The target was BtrO, the 4-(gamma-L-glutamylamino)butanoyl-[BtrI acyl-carrier protein] monooxygenase of Niallia circulans.

Target sequence: MDNKERNTLYQVVYAISGVTGEDGDELVETFKQGPMEVDKRDFFEIVQRVESLFDCTLDMNLEGPYLIHADEIVTKITKLNV

Starting minibinder: SEVEEDLATVLRVLREQPEELAEDVARGLKALADGTYVPPEGPIGRRAAKVLKFVLVILEDEDPEEKREILRDFAERVEELIAQQ

Modelled complex:
């Protein structure tokens, strides 16, 4: 993972931490295991914060389960900034 | 109620976003209530449409007359939010 991807991951983790209240280091470990399930309200807020922060478009699945795929988000953002 | 808590979340999110987004959401809420909604184009418009889609999910079990009333009342809350900024 290059420095650009690492910095993007930390920014995404910071945004998620601000919504869920979970510690950023714990979130990084959670995302190493796979996607994170959040409730509908948190999902909506996370998507809005990340889209605003990176001026990007994320899929907003409202059918559930509400999963945050941090690796997919970072990859998408990194491609936009190439 | 769950509806009230979900709508409060939308207001909190809009408070942290550009004023243009809240303006598009307020207009969209009124248009949904009036049956005149046309999905907007452009980046801000697409973001507003996602917020409106979420509001419609929040209200999906409400009966049609109640839904319209809630949409109009919520548009007023968003307009009040804009005026306070």
């Amino acid at each position: 993972m290059d420095n650009k991807e690492r910095n993007t991951l930390y920014q995404v983790v910071y945004a998620i931490s601000g919504v869920t209240g979970e510690d950023g280091d714990e979130l990084v470990e959670t995302f190493k295991q796979g996607p994170m399930e959040v409730d509908k309200r948190d999902f909506f807020e996370i998507v809005q914060r990340v889209e605003s922060l990176f001026d990007c478009t994320l899929d907003m699945n409202l059918e559930g389960p509400y999963l945050i795929h941090a690796d997919e988000i970072v990859t998408k953002i990194t491609k936009l900034n190439v | 109620s769950e509806v009230e808590e979900d709508l409060a979340t939308v207001l909190r999110v809009l408070r942290e976003q550009p004023e243009e987004l809240a303006e598009d959401v307020a207009r969209g809420l009124k248009a949904l209530a009036d049956g005149t909604y046309v999905p907007p184009e452009g980046p801000i418009g697409r973001r507003a449409a996602k917020v409106l889609k979420f509001v419609l999910v929040i209200l999906e079990d409400e009966d049609p007359e109640e839904k319209r009333e809630i949409l109009r009342d919520f548009a007023e809350r968003v307009e009040e939010l804009i005026a306070q900024q």

All structures here were modeled, and every effect on binding is a prediction drawn from them, not a measurement.

The first variant combined V10N and R12Y in the binder's helix 1 with K53L in helix 3, and came out behind the starting design in the prediction. Originally, Val10 had rested against target Phe44, Arg12 had paired with target Glu45, and Lys53 had lain against target Leu62. The variant could not be placed reliably. A polar amide beside an aromatic ring and a missing charge pair were plausible costs, but neither was isolated.

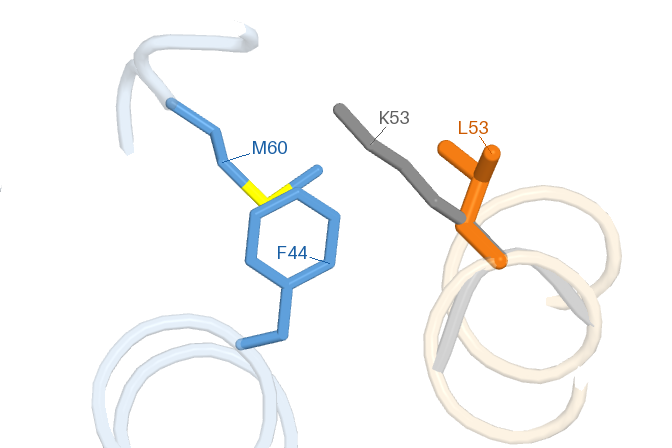
K53L near target Phe44 and Met60, with the old binder laid onto the new pose, the old side chain gray, the new one orange and target residues blue. Dashes in these pictures mark polar contacts in a single prediction; only those that persist from model to model count as bonds in the text.

T9V, in helix 1, left predicted affinity about unchanged, and the starting design remained the incumbent. Valine leaned on target Arg41 as the similarly shaped threonine had, suggesting that this contact did not need a hydroxyl.

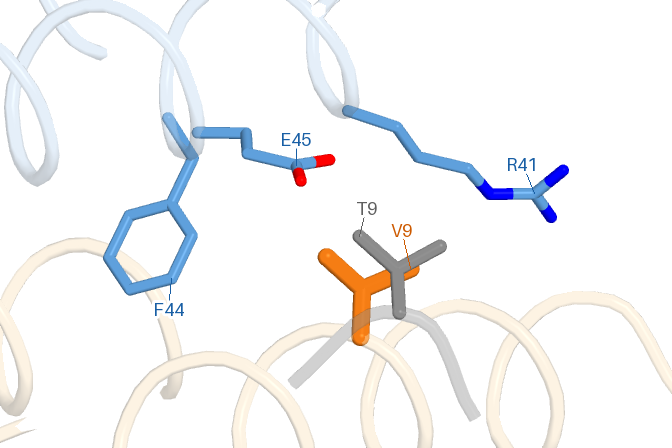
T9V with target Arg41, Phe44 and Glu45.

D6E, also in helix 1, was a predicted loss. Binder Asp6 had formed salt bridges with target Lys40 and Arg41, whereas the glutamate variant had no dependable pose. Since the swap preserved the charge, the extra methylene may have put the carboxylate out of register with those partners.

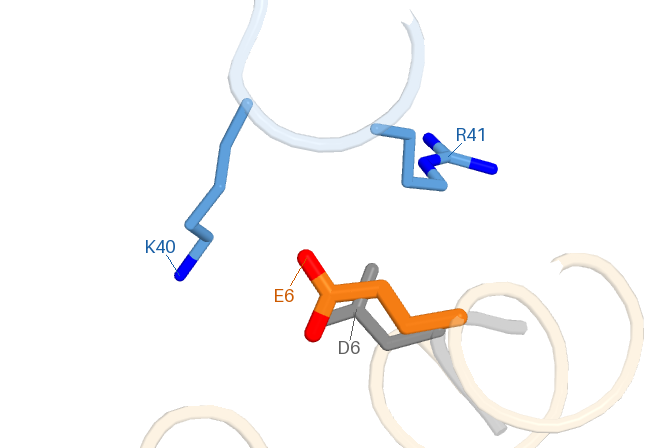
D6E beside target Lys40 and Arg41.

V13F in helix 1, with K50S and K53R in helix 3, was expected to reduce affinity. Val13 had nestled among target Phe44, Glu45 and Gln48. Lys50 had reached the target's Glu51, Met60 and Leu58 backbone, while Lys53 touched its Leu62. The new binding geometry was uncertain. Phenylalanine may have crowded a site suited to valine, though the other swaps could also have contributed.

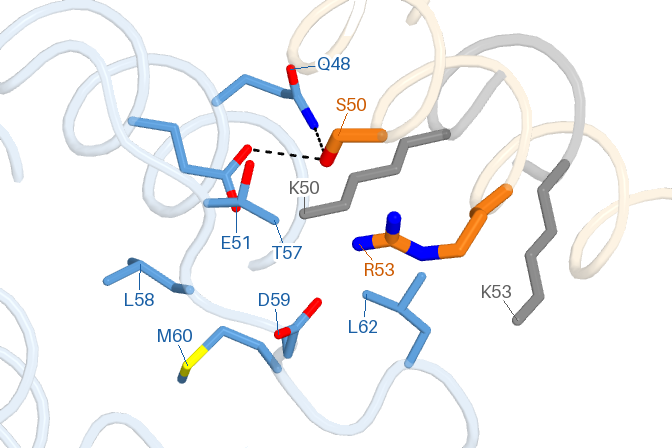
K50S and K53R with target residues including Glu51, Leu58, Met60 and Leu62.

E2W and E5Y, near the start of helix 1, came out about level in the prediction. Glu2 had only grazed target Lys40 and Arg41, and Glu5 had formed a salt bridge with the latter. With no trustworthy pose for the variant, the tie was weak evidence that aromatic rings suited these positions, and neither was kept.

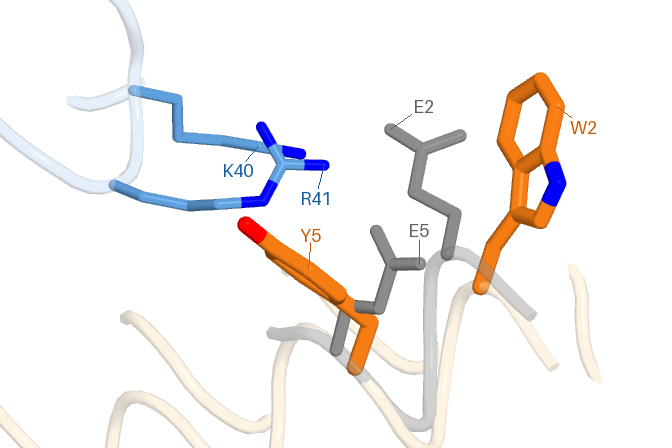
E2W and E5Y near target Lys40 and Arg41.

R12Y in helix 1, joined by K50Y and K53V in helix 3, made little difference to predicted affinity. Tyr12 lay against target Glu45 in place of a salt bridge. Tyr50 gave up the pairing with target Glu51 but touched target Val47, Met60 and Leu62 and hydrogen-bonded to the Met60 backbone. Val53 maintained contact with target Leu62. New packing may have offset the lost charge pairs, and the incumbent stayed.

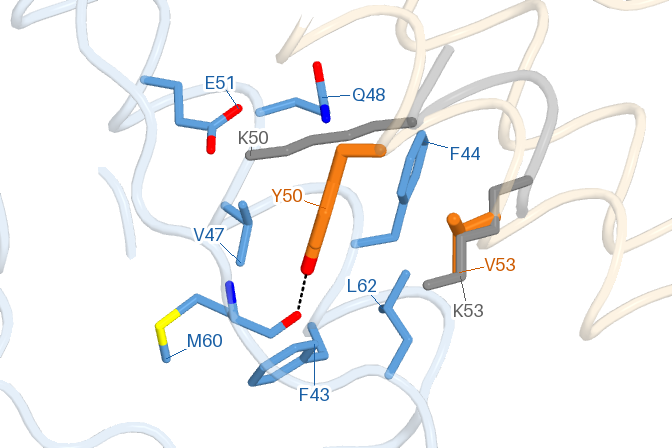
K50Y and K53V with target residues including Val47, Glu51, Met60 and Leu62.

V51I, in helix 3, was expected to enhance affinity and became the incumbent. Valine had touched target Phe44; isoleucine kept that contact and also reached target Gln48. Elsewhere, binder Arg47 gained a salt bridge with target Glu51. The added carbon probably filled space beside the aromatic ring while preserving a branched, hydrophobic shape.

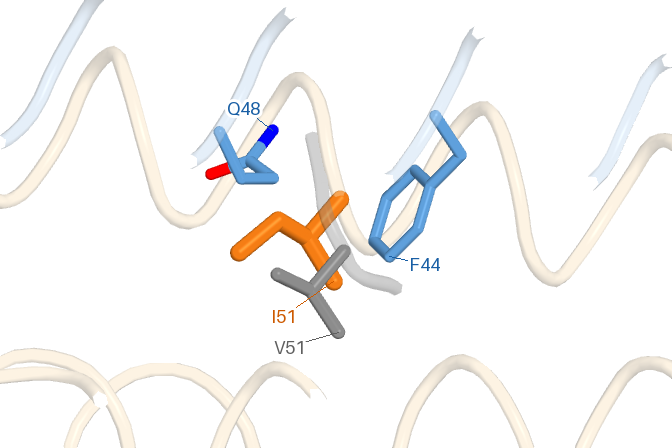
V51I beside target Phe44 and Gln48.

P43N and F54Y, both in helix 3, roughly tied with the new incumbent in the prediction and were not retained. Asn43 hydrogen-bonded to target Asp55, where proline had made no lasting contact. Tyr54 stayed against target Lys40, Phe44 and Leu62 but lost Met60. The salt bridges from binder Glu5 to target Arg41 and from binder Asp6 to target Lys40 also disappeared, so gains and losses may have canceled.

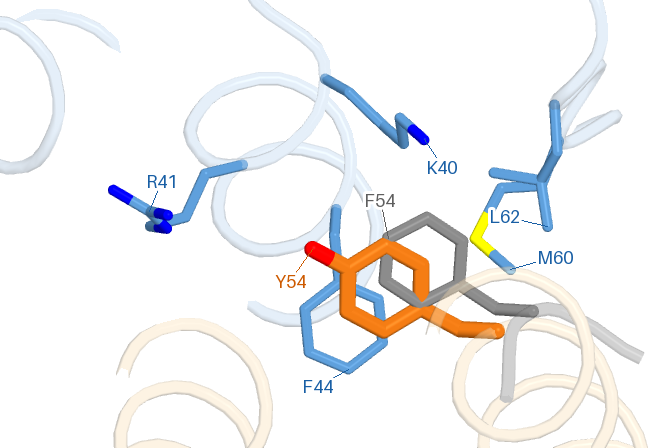
F54Y with target Lys40, Arg41, Phe44, Met60 and Leu62.

I58V in helix 3 and R72E in helix 4 gave a large predicted gain, and both were carried forward. Neither position touched the target consistently before or after. Binder Thr9 gained packing against target Phe44 and Glu45, and binder Gln17 a hydrogen bond to target Ser52, while some other polar contacts vanished. These shifts did not clearly explain so large a change. Altered helix packing or overall charge was possible, but neither swap was tested alone.

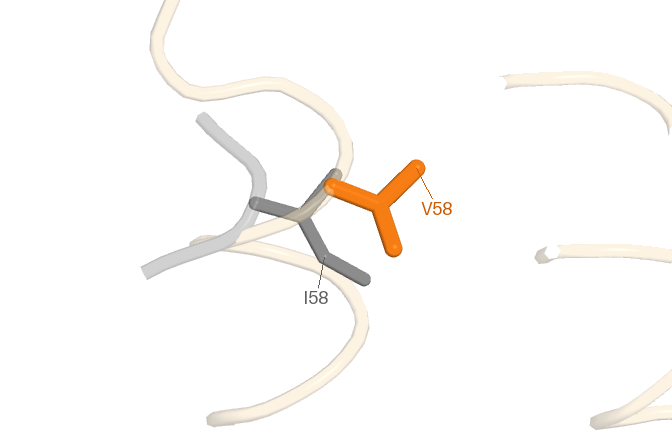
I58V, with no target residue near enough to be drawn.

F54Y on its own was neutral in the prediction and was set aside. Either ring lay against target Lys40 and Phe44, but tyrosine lost the contact with target Leu62. Its hydroxyl found no hydrogen-bond partner on the target, suggesting that the ring did the useful work.

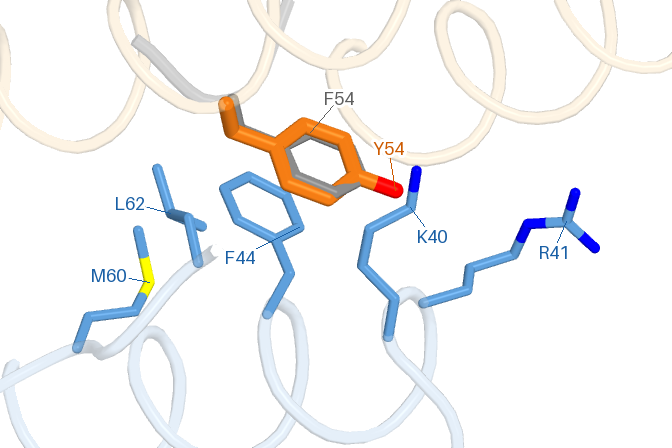
F54Y among target Lys40, Arg41, Phe44, Met60 and Leu62.

The helix 1 swaps E5W and R12K came out behind in the prediction. Trp5 rested on target Arg41, replacing glutamate's salt bridge, while Lys12 preserved the pairing with target Glu45. A bulky indole or the shorter reach of lysine could have been responsible, but the contacts did not distinguish them.

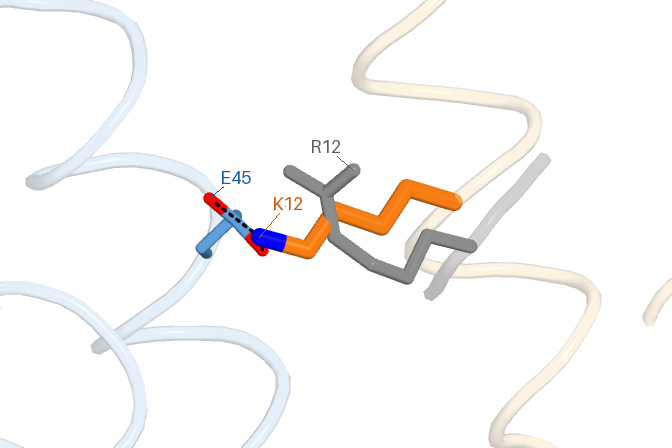
R12K beside target Glu45.

T9V in helix 1 and P43K in helix 3 came out ahead in the prediction and entered the incumbent. Val9 touched target Arg41, Phe44 and Glu45, just as threonine had. Lys43 lay against target Asp55 and formed a salt bridge that proline could not offer. Because T9V alone had been neutral, the new charge pair was the likelier cause, although that earlier test used a different background.

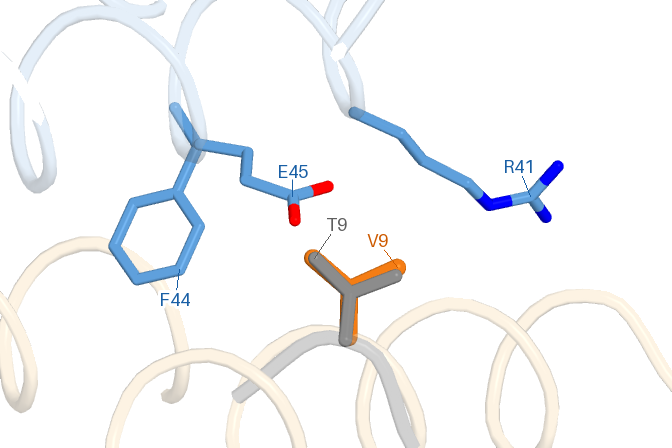
T9V against target Arg41, Phe44 and Glu45.

R77E, in helix 4, brought a large predicted loss. Arg77 had no persistent contact with the target, and the variant yielded no reliable pose, so the interface offered no direct explanation. Reversing the charge may have disturbed interactions within the binder. The same reversal at position 72 had been part of a predicted gain, arguing against a simple rule about net charge.

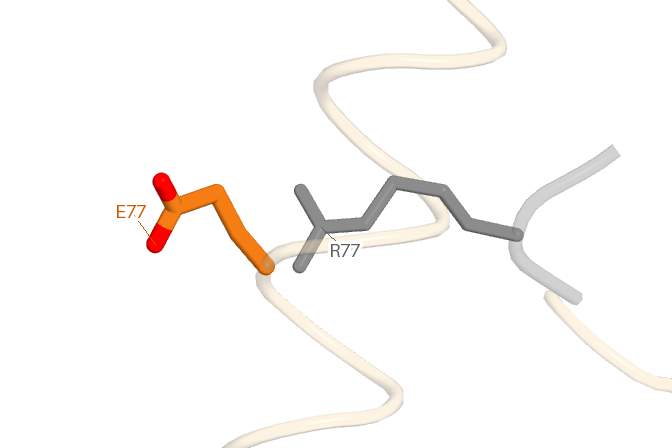
R77E, with the old binder laid onto the new pose and no target residue close enough to show.

K43R and K50R, in helix 3, were expected to reduce affinity. Arg43 retained the salt bridge to target Asp55, trading packing for a backbone hydrogen bond. Arg50 still engaged target Glu51, Leu58 and Met60, though without lysine's packing against Glu51. Helix 1 meanwhile lost contacts with target Arg41, so the broader guanidinium groups may have shifted how the binder sat.

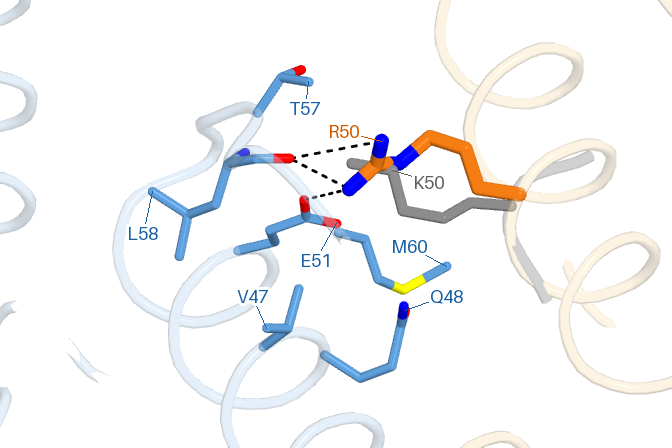
K50R with target residues including Glu51, Leu58 and Met60.

E5A, in helix 1, was a predicted gain and was adopted. Glutamate had lain along target Arg41 and formed a salt bridge with it, whereas alanine scarcely reached it. The contacts did not account for the improvement. Alanine's strong preference for helices may have outweighed an exposed charge pair, a benefit the aromatic residues tried here would have offered less of.

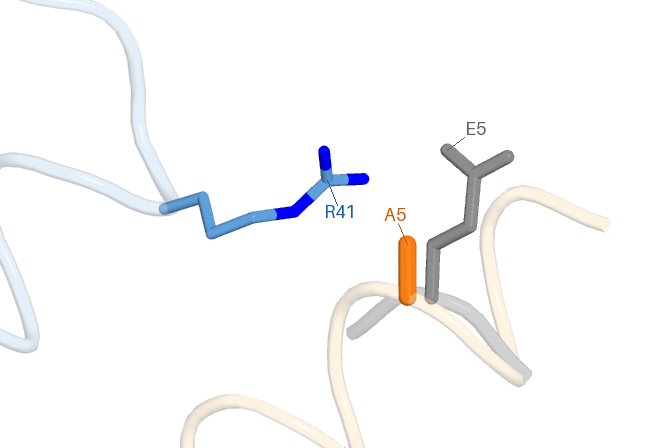
E5A near target Arg41.

V9T, E23R and K50T, in helices 1, 2 and 3 respectively, came out slightly ahead in the prediction, and all were kept. The restored Thr9 touched target Arg41 but lost valine's contacts with target Phe44 and Glu45. Position 23 had no steady target partner either way. Thr50 only skimmed the surface, giving up lysine's links to target Glu51, Leu58 and Met60. Binder Asp6 regained its bridge to target Lys40, and binder Arg47 its hydrogen bond to target Gln48, which may have compensated. No single swap could be credited.

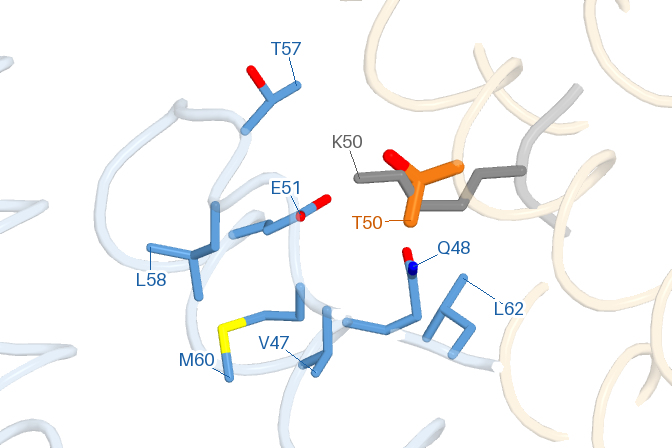
K50T with target residues including Val47, Gln48, Glu51, Thr57 and Leu62.

R47K, in helix 3, was expected to reduce affinity sharply. Arginine had spread across target Glu51, Ser52 and Thr57, pairing with Glu51 and hydrogen-bonding to target Gln48. Lysine preserved those polar links and added hydrogen bonds, but lost the packing against Glu51 and Thr57. Binder Val57 also parted from target Glu63. The flat guanidinium group apparently supplied a fit that charge alone could not replace.

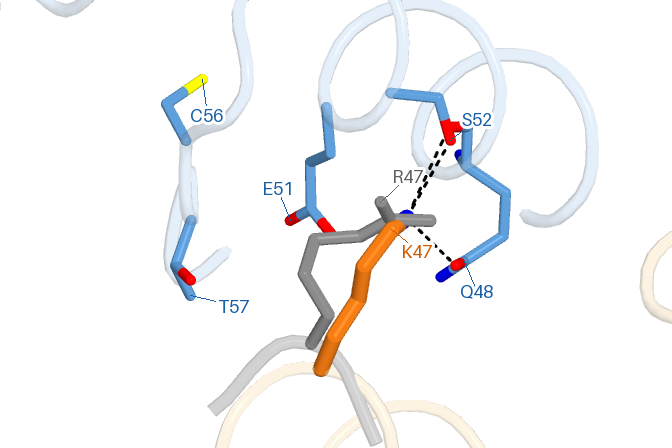
R47K with target Gln48, Glu51, Ser52, Cys56 and Thr57.

F54Y, now in the background carrying Thr50, left predicted affinity essentially where it was, and phenylalanine stayed. Both rings rested against target Lys40 and Phe44, again suggesting that the hydroxyl was tolerated but added little.

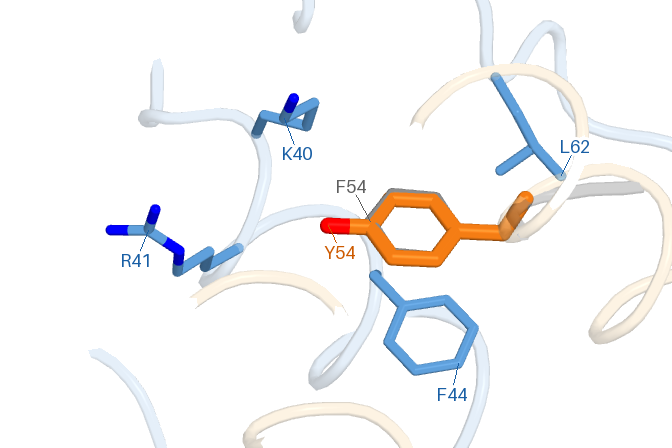
F54Y beside target Lys40, Arg41, Phe44 and Leu62.

The best design overall carried E5A, E23R, P43K, K50T, V51I, I58V and R72E. It came out far ahead of the starting design in the prediction, with a confidently modeled interface.

Final sequence: SEVEADLATVLRVLREQPEELARDVARGLKALADGTYVPPEGKIGRRAATILKFVLVVLEDEDPEEKREILEDFAERVEELIAQQ

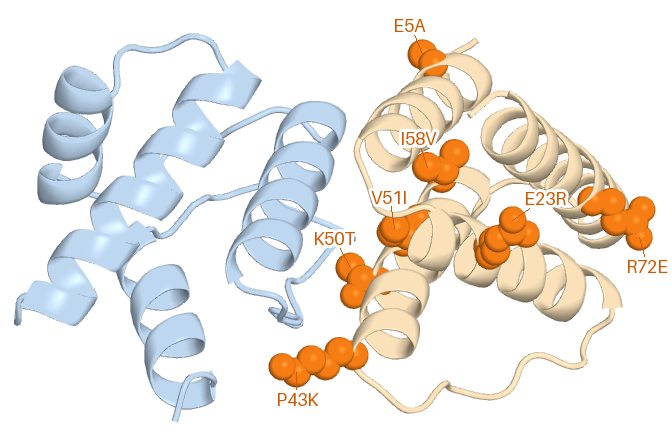
The whole final complex, with the target pale blue, the binder pale orange and side chains that differ from the start shown as orange spheres.

The predictions favored a binder that surrounded target Phe44 with hydrophobic side chains: valines at 10 and 13, isoleucine at 51, and phenylalanine or tyrosine at 54. Around that center, they favored complementary charges of a particular shape. Binder Asp6 faced target Lys40 and Arg41, Arg12 met target Glu45, Lys43 met target Asp55, and Arg47 covered target Glu51, Ser52 and Thr57. Binder position 9 accepted threonine or valine, position 5 did better with alanine than glutamate, and the salt bridge from position 50 appeared dispensable.

The clearest swaps to avoid were R47K and D6E, conservative as they looked, and R77E, despite its lack of a target contact to break. A polar residue at binder position 10, a large ring at 13, tryptophan at 5 with lysine at 12, and arginines at 43 and 50 were also disfavored in the predictions, but only in combinations that left their individual effects unresolved.